Interviewer: One glutamine stands out at this site, surrounded by the antibody's light-chain loops. It belongs to our target, translation initiation factor IF-3 from Lactobacillales.

The target sequence is: MFSRKNNEGVKTIAKKDLFINNEIRVREVRLIGLDGEQLGIKPLAQAQAIADDANVDLVLIQPQATPPVARIMDYGKFKFEYQKKQKNNVRSKALLPLKKSV

The starting antibody Fv is: VH: QVQLVQSGAEVKKPGASVKVSCKASGYTFTNYGINWMRQAPGQGLEWMGWISANSGEKKYADKFQGRVTFTLDTSISTAYMELSRLRSDDTAVYYCARDLRYGEALGYWGQGTLVTVSS VL: DVVMTQSPLSLPVTLGQPASISCRSSQSLLDLIGESQLHWYLQKPGQSPQLLIYKASNRASGVPDRFSGSGSGTDFTLKISRVEAEDVGVYYCMQTLQGPYTFGQGTKLEIK

Folding the sequences together gives this model.
């Protein structure tokens, strides 16, 4: 059968519904700040408080790391920028056929 | 300035245990984890596991599960790795390391502790 | 476990010439925001490993700009534009996307 689930990695990337804020179910996280600076390992409640104080979201970005990694960021802005990037990739492929994929 | 200073070299017999210390300075110890690696002579690097200095949570690589124990003494900013039931193929340099301020990479390494296991 | 494969394992280079080291992972190293959790280390003879490149392409503090990293997902390259005597040692790639964290086998760079 030709229609198979060969694109599970693409599906994961294309569907960027990350766990945020009260959806996160871990004991502690390695917390990454707005500018990419590590803020240290924090209990989940403290990490959420830091995000709340900065008026942004707590977003789980590496759930399988030790400890899991979360970043404070504007999640709405992230999703918008991600969707825009995906639209540009689709338009680029449709207008300029690539010689071969690498 | 972040520093990780490890205890000195050890010579052990098969069946014994070894406990390597890693004393941290230059940062808030409880904000980070300590990773442990080893390197047999002429061989590559191998991750042994990690301990959170925040919570004491531990993860051990499967290969070492049951033989390795990570502990902390937060009052002196020190992590410990104890490896039991030593074998000759446990001869290696053991390293502790902490991640970077700006990332996930292990940016700060101890000087290494040579553990030699011989009959 | 994520398997990291380096090539070549031995890299003799003439002083002043470029060098290139490949690292491939058995699965994608992209985190959920699209950054590759792939890092490069140099272990000089008799020393601890030192970080060269983090997250595929970012030079660590104090690392000369003749070192550069590229790649994303599963294929990564470390380049040295002009090899110097102090670059001798073993180069490792490492992934920190998921535990257990794993290293490549190492690439021994020597001046021939």
């Amino acid at each position: 059968m030709f229609s198979r689930k060969n694109n599970e990695g693409v599906k994961t990337i294309a569907k960027k519904d990350l766990f945020i804020n009260n959806e996160i179910r871990v004991r502690e996280v390695r917390l990454i700040g707005l500018d990419g600076e590590q803020l240290g390992i924090k209990p989940l409640a403290q990490a959420q408080a830091i995000a709340d104080d900065a008026n942004v979201d707590l977003v789980l970005i590496q759930p399988q790391a030790t400890p899991p990694v979360a970043r404070i960021m504007d999640y709405g802005k992230f999703k918008f920028e991600y969707q825009k990037k995906q639209k540009n990739n689709v338009r680029s492929k449709a207008l300029l056929p690539l010689k071969k994929s690498v | 300035q972040v520093q990780l200073v490890q205890s000195g070299a050890e010579v052990k017999k098969p069946g014994a245990s070894v406990k390597v210390s890693c004393k941290a300075s230059g940062y808030t110890f409880t904000n980070y984890g300590i990773n442990w690696m080893r390197q047999a002579p002429g061989q590559g690097l191998e991750w042994m596991g990690w301990i959170s200095a925040n919570s004491g949570e531990k993860k051990y690589a499967d290969k070492f599960q049951g033989r390795v124990t990570f502990t902390l003494d937060t009052s002196i900013s020190t992590a410990y790795m104890e490896l039991s039931r030593l074998r000759s193929d446990d001869t290696a340099v053991y390293y502790c390391a902490r991640d970077l301020r700006y990332g996930e990479a292990l940016g700060y390494w101890g000087q290494g502790t040579l553990v030699t296991v011989s009959s | 476990d994520v398997v990291m494969t380096q090539s070549p394992l031995s890299l003799p280079v003439t002083l002043g010439q470029p060098a290139s080291i490949s690292c491939r992972s058995s699965q994608s190293l992209l985190d959920l925001i699209g950054e590759s959790q792939l890092h490069w280390y140099l272990q000089k003879p008799g020393q601890s490993p030192q970080l060269l490149i983090y997250k595929a392409s970012n030079r660590a503090s104090g690392v000369p700009d003749r070192f550069s990293g590229s790649g994303s997902g599963t294929d990564f390259t470390l380049k040295i534009s002009r090899v110097e005597a102090e670059d001798v040692g073993v180069y490792y790639c490492m992934q920190t996307l998921q535990g257990p964290y794993t290293f490549g086998q190492g690439t021994k760079l020597e001046i021939k």

How do they meet?

Designer: All structures and binding outcomes here are computational estimates, and none has been measured. HC and LC mark the binder's heavy and light chains, numbered sequentially. That glutamine is target Q62, held between CDR-L1 and CDR-L3. CDR-H3 meets target R30, E37 and Q38, while CDR-H2 faces target E28, I41 and T66. Each round builds on the incumbent, the best design so far.

Interviewer: Would HC G103N + LC D31Q bind less well than the start?

Designer: Yes, it is predicted to. In CDR-H3, HC positions 100 and 103 lose their backbone hydrogen bonds to target Q38. LC Q31 gains a hydrogen bond to target Q62, apparently too little compensation. The starting design stays.

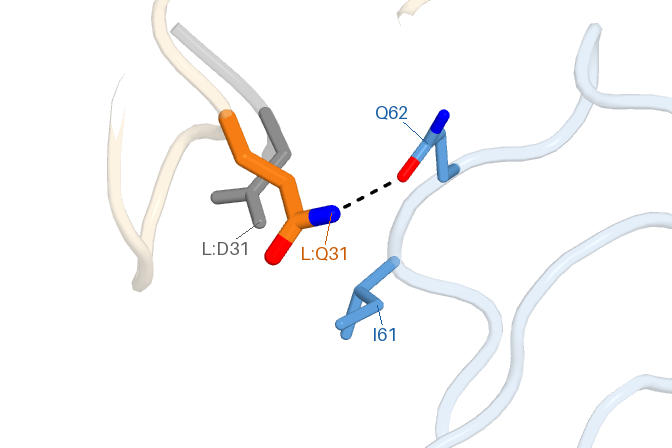
LC D31Q beside target I61 and Q62, with the old side chain gray, the new one orange and target residues blue. In every panel, a dashed line is a polar contact in that particular model; the description keeps to bonds found in a majority of the models.

Interviewer: Should HC S52V + HC Y102A + LC Q98Y go into affinity maturation?

Designer: No, predicted binding falls sharply. Valine lacks the hydroxyl that bonds to target E28, and alanine removes the ring lying against target E37. The variant cannot be placed reliably, though, so those explanations remain guesses.

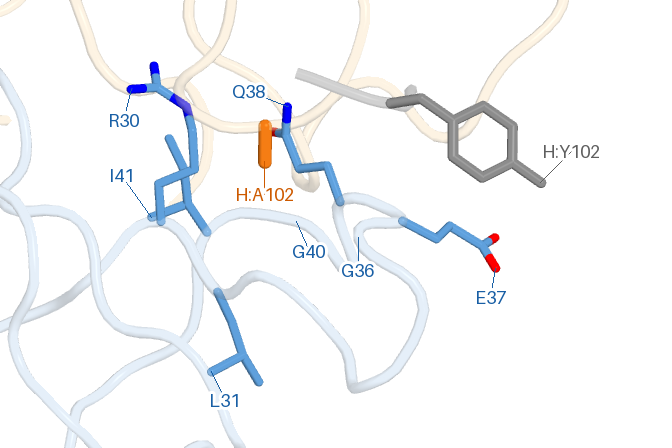
HC Y102A, overlaid on the earlier pose, near target G36, E37 and Q38.

Interviewer: How would you describe the impact of HC S55D + HC Y102H + LC Q98N?

Designer: Strongly negative, in the model. HC D55 gains a salt bridge to target R27, but replaces a hydrogen bond to target E28 with a nearby like charge, probably repulsive. HC H102 keeps contact with target E37, while the shorter LC N98 only grazes target Q64.

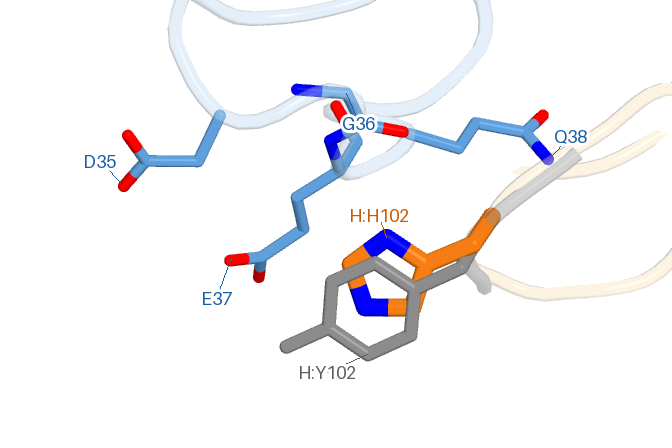
HC Y102H near target G36, E37 and Q38.

Interviewer: Is LC D31Y + LC Q37N + LC G99S likely to be harmful?

Designer: Yes, the predicted loss is large. LC Y31 spreads over target I61 through P63, and LC S99 keeps the backbone bond to target Q64. However, LC N37 seems too short to hydrogen-bond with target Q62, and CDR-H3 loses backbone bonds to target Q38.

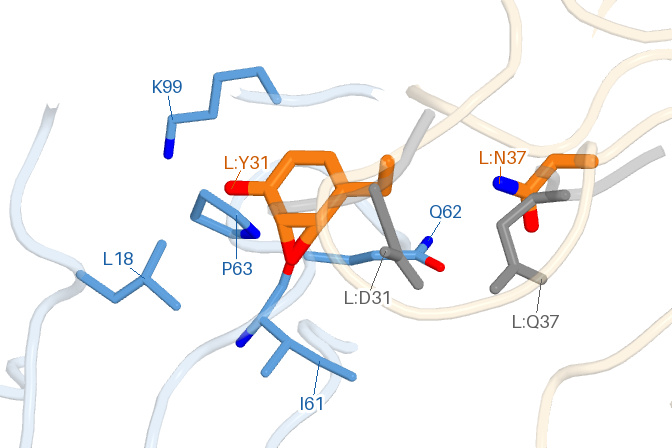
LC D31Y + LC Q37N around target I61, Q62 and P63.

Interviewer: Would LC D31Q + LC Q37H bind more weakly or more strongly?

Designer: Much more weakly, by prediction. No dependable complex emerges, so the new contacts are unknown. Both original CDR-L1 residues touch target Q62, which suggests its surroundings are sensitive to reshaping.

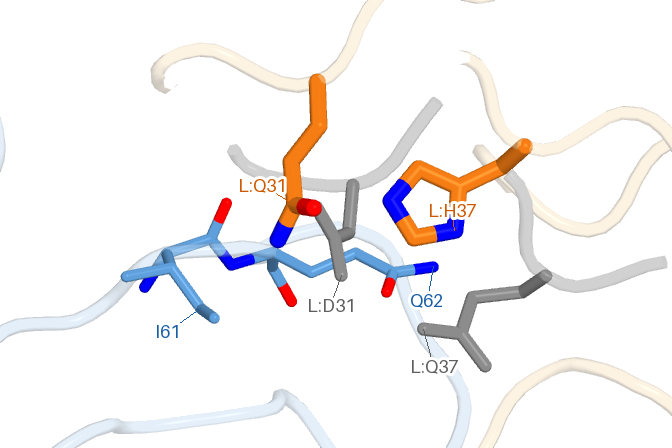
LC D31Q + LC Q37H beside target I61 and Q62.

Interviewer: What does HC Y32F + LC G99R do to affinity?

Designer: It reduces computed affinity. LC R99 adds hydrogen bonds to the target backbone at Q64 and A65, but HC F32, lacking tyrosine's hydroxyl, no longer rests against target Q38. That loss, or the cost of immobilizing a long arginine, may outweigh the gains.

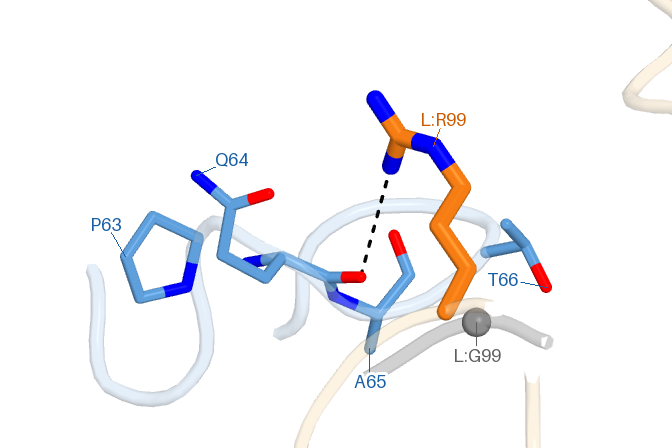
LC G99R along target Q64, A65 and T66.

Interviewer: Would HC L100I + HC R101K bind less well than the incumbent?

Designer: No, it is predicted to bind better, and becomes the incumbent. Both CDR-H3 positions keep their backbone bonds to target Q38, and lysine preserves the salt bridge to target E37. HC G103 even loses its bond to target Q38, so the contacts don't explain the gain.

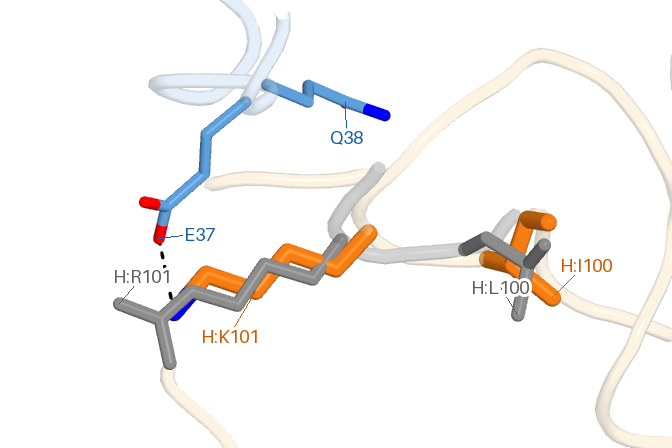
HC L100I + HC R101K beside target E37 and Q38.

Interviewer: Should HC N54L + HC K101T + LC T96S be carried forward?

Designer: It's optional; predicted binding is about the same, so the incumbent stays. HC T101 gives up the salt bridge to target E37, while LC S96 keeps the backbone bond to target Q62. HC L54 trades a hydrogen bond for broader contact across target I41, K42 and P43. Gains and losses may cancel.

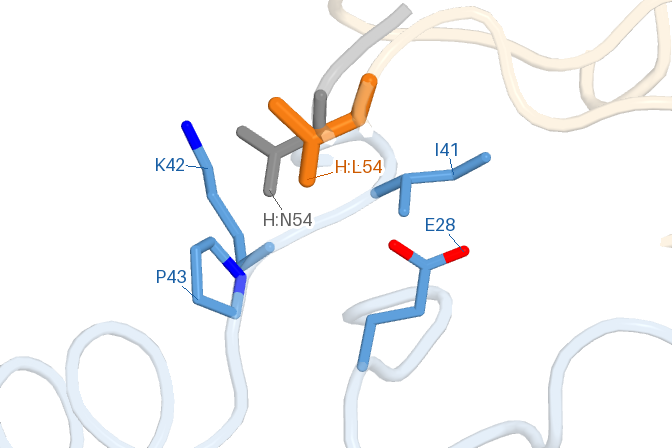
HC N54L near target I41, K42 and P43.

Interviewer: What is the impact of HC S55R + HC D99Y + LC L97A?

Designer: Very negative, by the prediction. HC Y99 still reaches target R30, but a neutral ring cannot keep aspartate's salt bridge. HC positions 52 and 55 stop hydrogen-bonding to target E28, and LC A97 loses the backbone bond to target Q62. Any of these could matter.

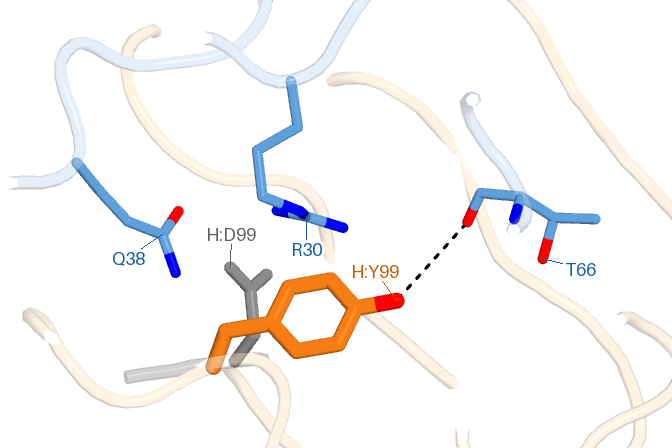
HC D99Y with target R30, Q38 and T66.

Interviewer: Is LC L32I + LC L97P + LC Y101F likely to hurt?

Designer: Yes, modelled binding suffers badly. LC I32 loses backbone bonds to target K16 and I61, and LC F101 lacks the hydroxyl that bonds to target T66. LC positions 37, 96 and 97 all lose hydrogen bonds to target Q62, perhaps because proline reshapes CDR-L3.

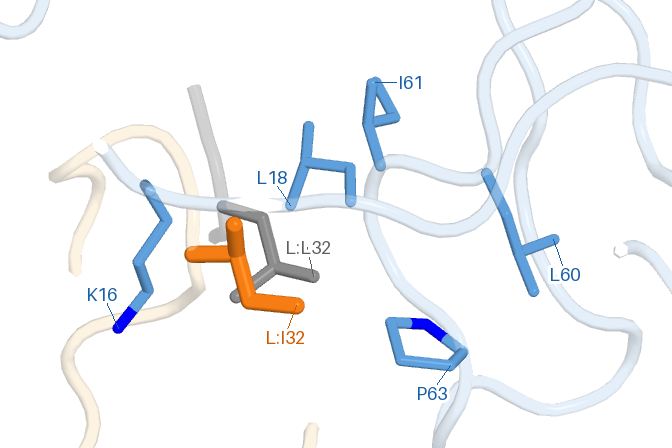
LC L32I among target K16, L18, I61 and P63.

Interviewer: Would HC W50Q + HC Y102H + LC T96S be weaker or stronger?

Designer: Weaker, the model suggests. HC H102 and LC S96 keep their predecessors' contacts. HC Q50 gains hydrogen bonds to target T66 but loses contact with target P67. Tryptophan's broad face probably suits that proline better than an amide does.

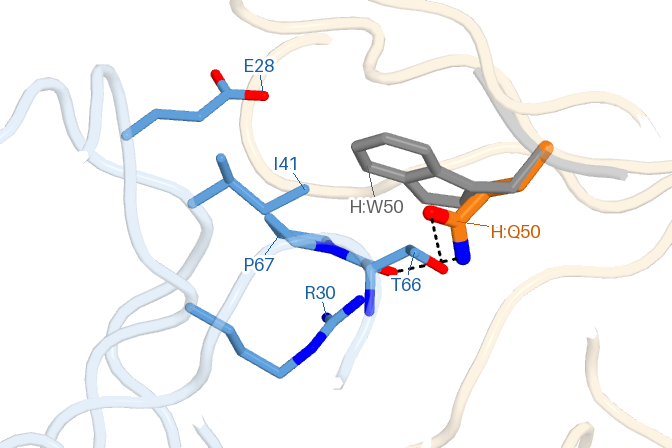
HC W50Q near target T66 and P67.

Interviewer: What happens to affinity with HC G33Y + HC S52D?

Designer: Predicted affinity drops steeply. HC Y33 reaches target R30 and I41, but HC N31 and N54 lose their hydrogen bonds to target I41, possibly displaced by the ring. HC D52 also gives up serine's bond to target E28, an unpromising partner for another acid.

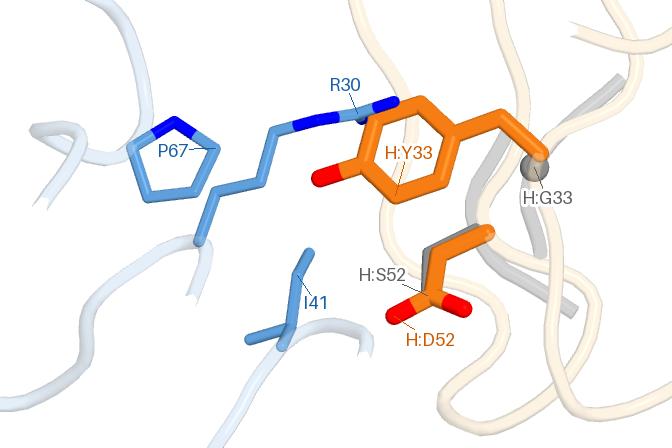
HC G33Y + HC S52D near target R30, I41 and P67, with the old binder overlaid on the new pose.

Interviewer: Would HC A53G + HC I100Y + LC L97Y bind less well?

Designer: No, predicted binding improves, making this the incumbent. HC position 53 has no lasting target contact before or after, and HC Y100 keeps the backbone bond to target Q38. LC Y97 shifts from target Q62 to Q64, while LC G99 loses its bond there. Elsewhere, HC Y102 gains contact with target G36 and HC G103 regains target Q38. A better-seated CDR-H3 may help, but no swap can be credited alone.

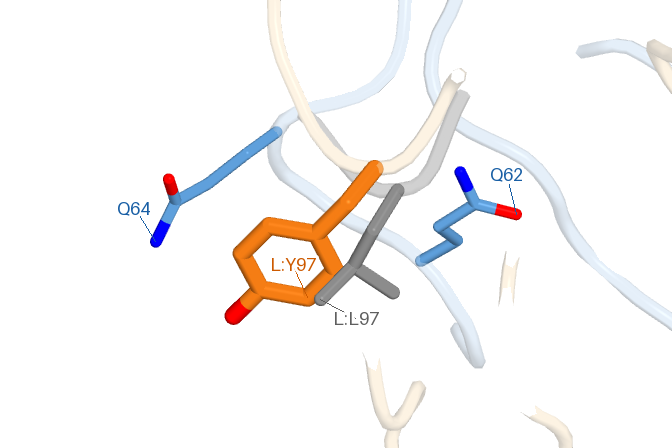
LC L97Y beside target Q62 and Q64.

Interviewer: Should HC N54M + HC Y100I be adopted?

Designer: No, it lowers modelled binding. Methionine keeps contact with target I41 and P43, but loses the hydrogen bond HC N54 now makes to target E28. HC I100 retains its backbone bond to target Q38. Losing either the amide or the tyrosine could be responsible.

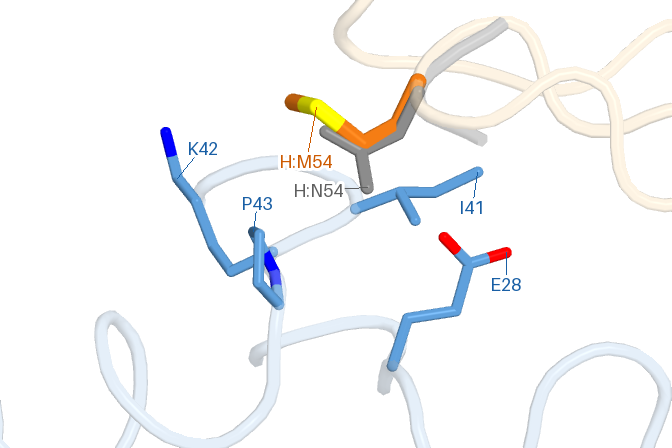
HC N54M with target E28, I41 and P43.

Interviewer: How does HC N31Y + HC E57Y affect binding?

Designer: The computed effect is strongly negative. HC Y31 keeps the backbone bond to target I41, and HC Y57 removes a like charge near target E28, which looks helpful. The contacts leave this result unexplained.

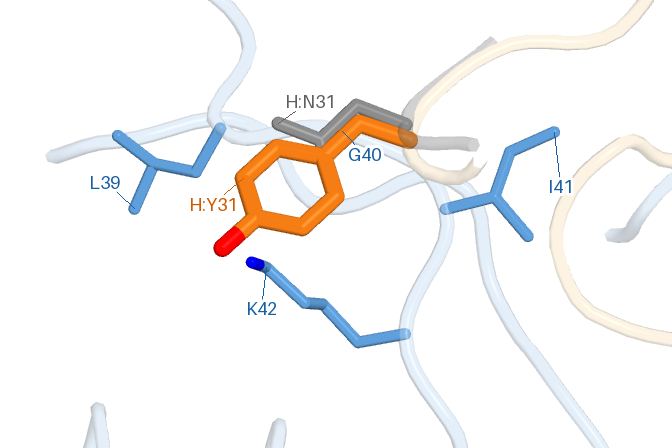
HC N31Y along target G40, I41 and K42.

Interviewer: Is HC N54Y + LC I33L likely to do harm?

Designer: Yes, it is expected to weaken binding. LC L33 covers the same hydrophobic patch as isoleucine: target I61, M73 and F78. HC Y54 stays against target I41 and P43 but drops the bond to target E28. That echoes methionine, although neither swap appears alone.

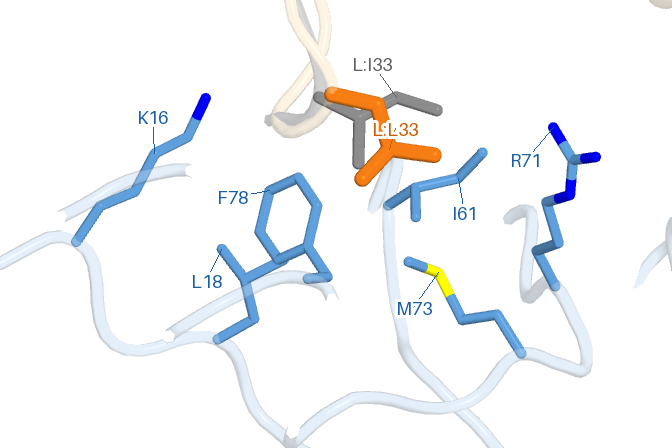
LC I33L among target I61, M73 and F78.

Interviewer: Would HC E104S + LC Y97L bind more weakly or more strongly?

Designer: More strongly, by prediction, and it becomes the incumbent. Restored LC L97 recovers its backbone bond to target Q62, and LC G99 its bond to target Q64. HC S104 largely withdraws from target R30 and V69. That may cost little, since glutamate's original salt bridge to target R30 is already absent before this round.

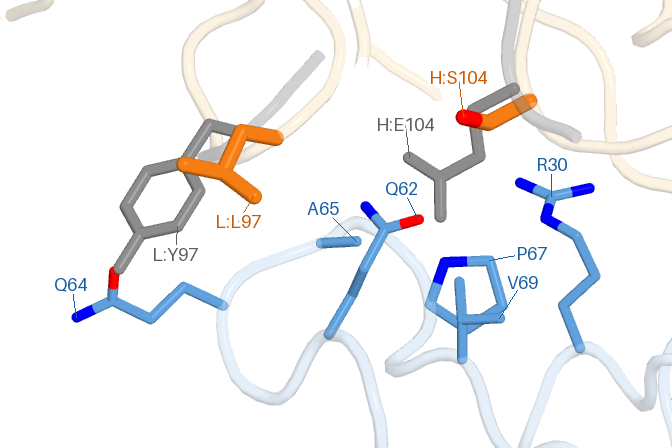
HC E104S + LC Y97L near target R30, Q62, Q64 and V69.

Interviewer: Which design is best overall?

Designer: That one, predicted to bind far better than the start. It carries HC A53G + HC L100Y + HC R101K + HC E104S, with the original light chain.

Its sequence is: VH: QVQLVQSGAEVKKPGASVKVSCKASGYTFTNYGINWMRQAPGQGLEWMGWISGNSGEKKYADKFQGRVTFTLDTSISTAYMELSRLRSDDTAVYYCARDYKYGSALGYWGQGTLVTVSS VL: DVVMTQSPLSLPVTLGQPASISCRSSQSLLDLIGESQLHWYLQKPGQSPQLLIYKASNRASGVPDRFSGSGSGTDFTLKISRVEAEDVGVYYCMQTLQGPYTFGQGTKLEIK

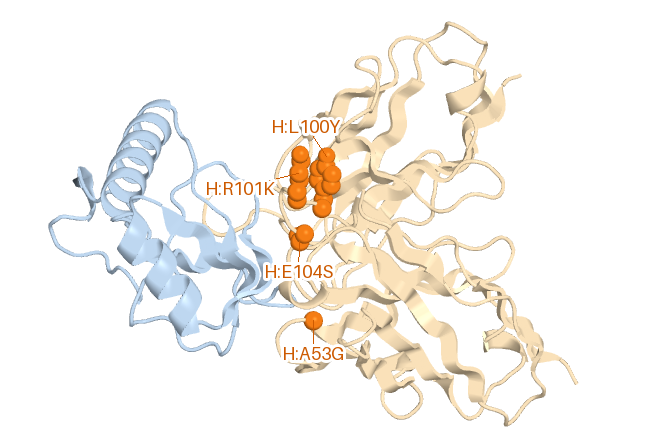
The whole final complex, target pale blue and binder pale orange, with side chains that differ from the start as orange spheres.

Interviewer: What does this target want from a binder?

Designer: The swaps come in groups, so individual preferences are inferences. On the heavy chain, the predictions favor small, neutral hydrogen-bond donors at HC S52, N54 and S55, facing target E28. They favor acidic HC D99 against target R30, HC K101 and Y102 beside target E37, and aromatic HC W50 over target T66 and P67. CDR-H3 does best with its backbone bonded to target Q38.

On the light chain, they favor keeping LC D31 and Q37 around target Q62, hydrophobic LC L32 and I33 against target I61, and LC Y101's hydroxyl at target T66. LC T96, L97 and G99 hold target Q62 and Q64 through their backbones.

They disfavor combinations that add acid near target E28, enlarge the glycines at HC 33, HC 103 or LC 99, or put proline at LC 97. Extra side-chain contacts often accompany worse predictions, so judge each swap by what the whole interface keeps.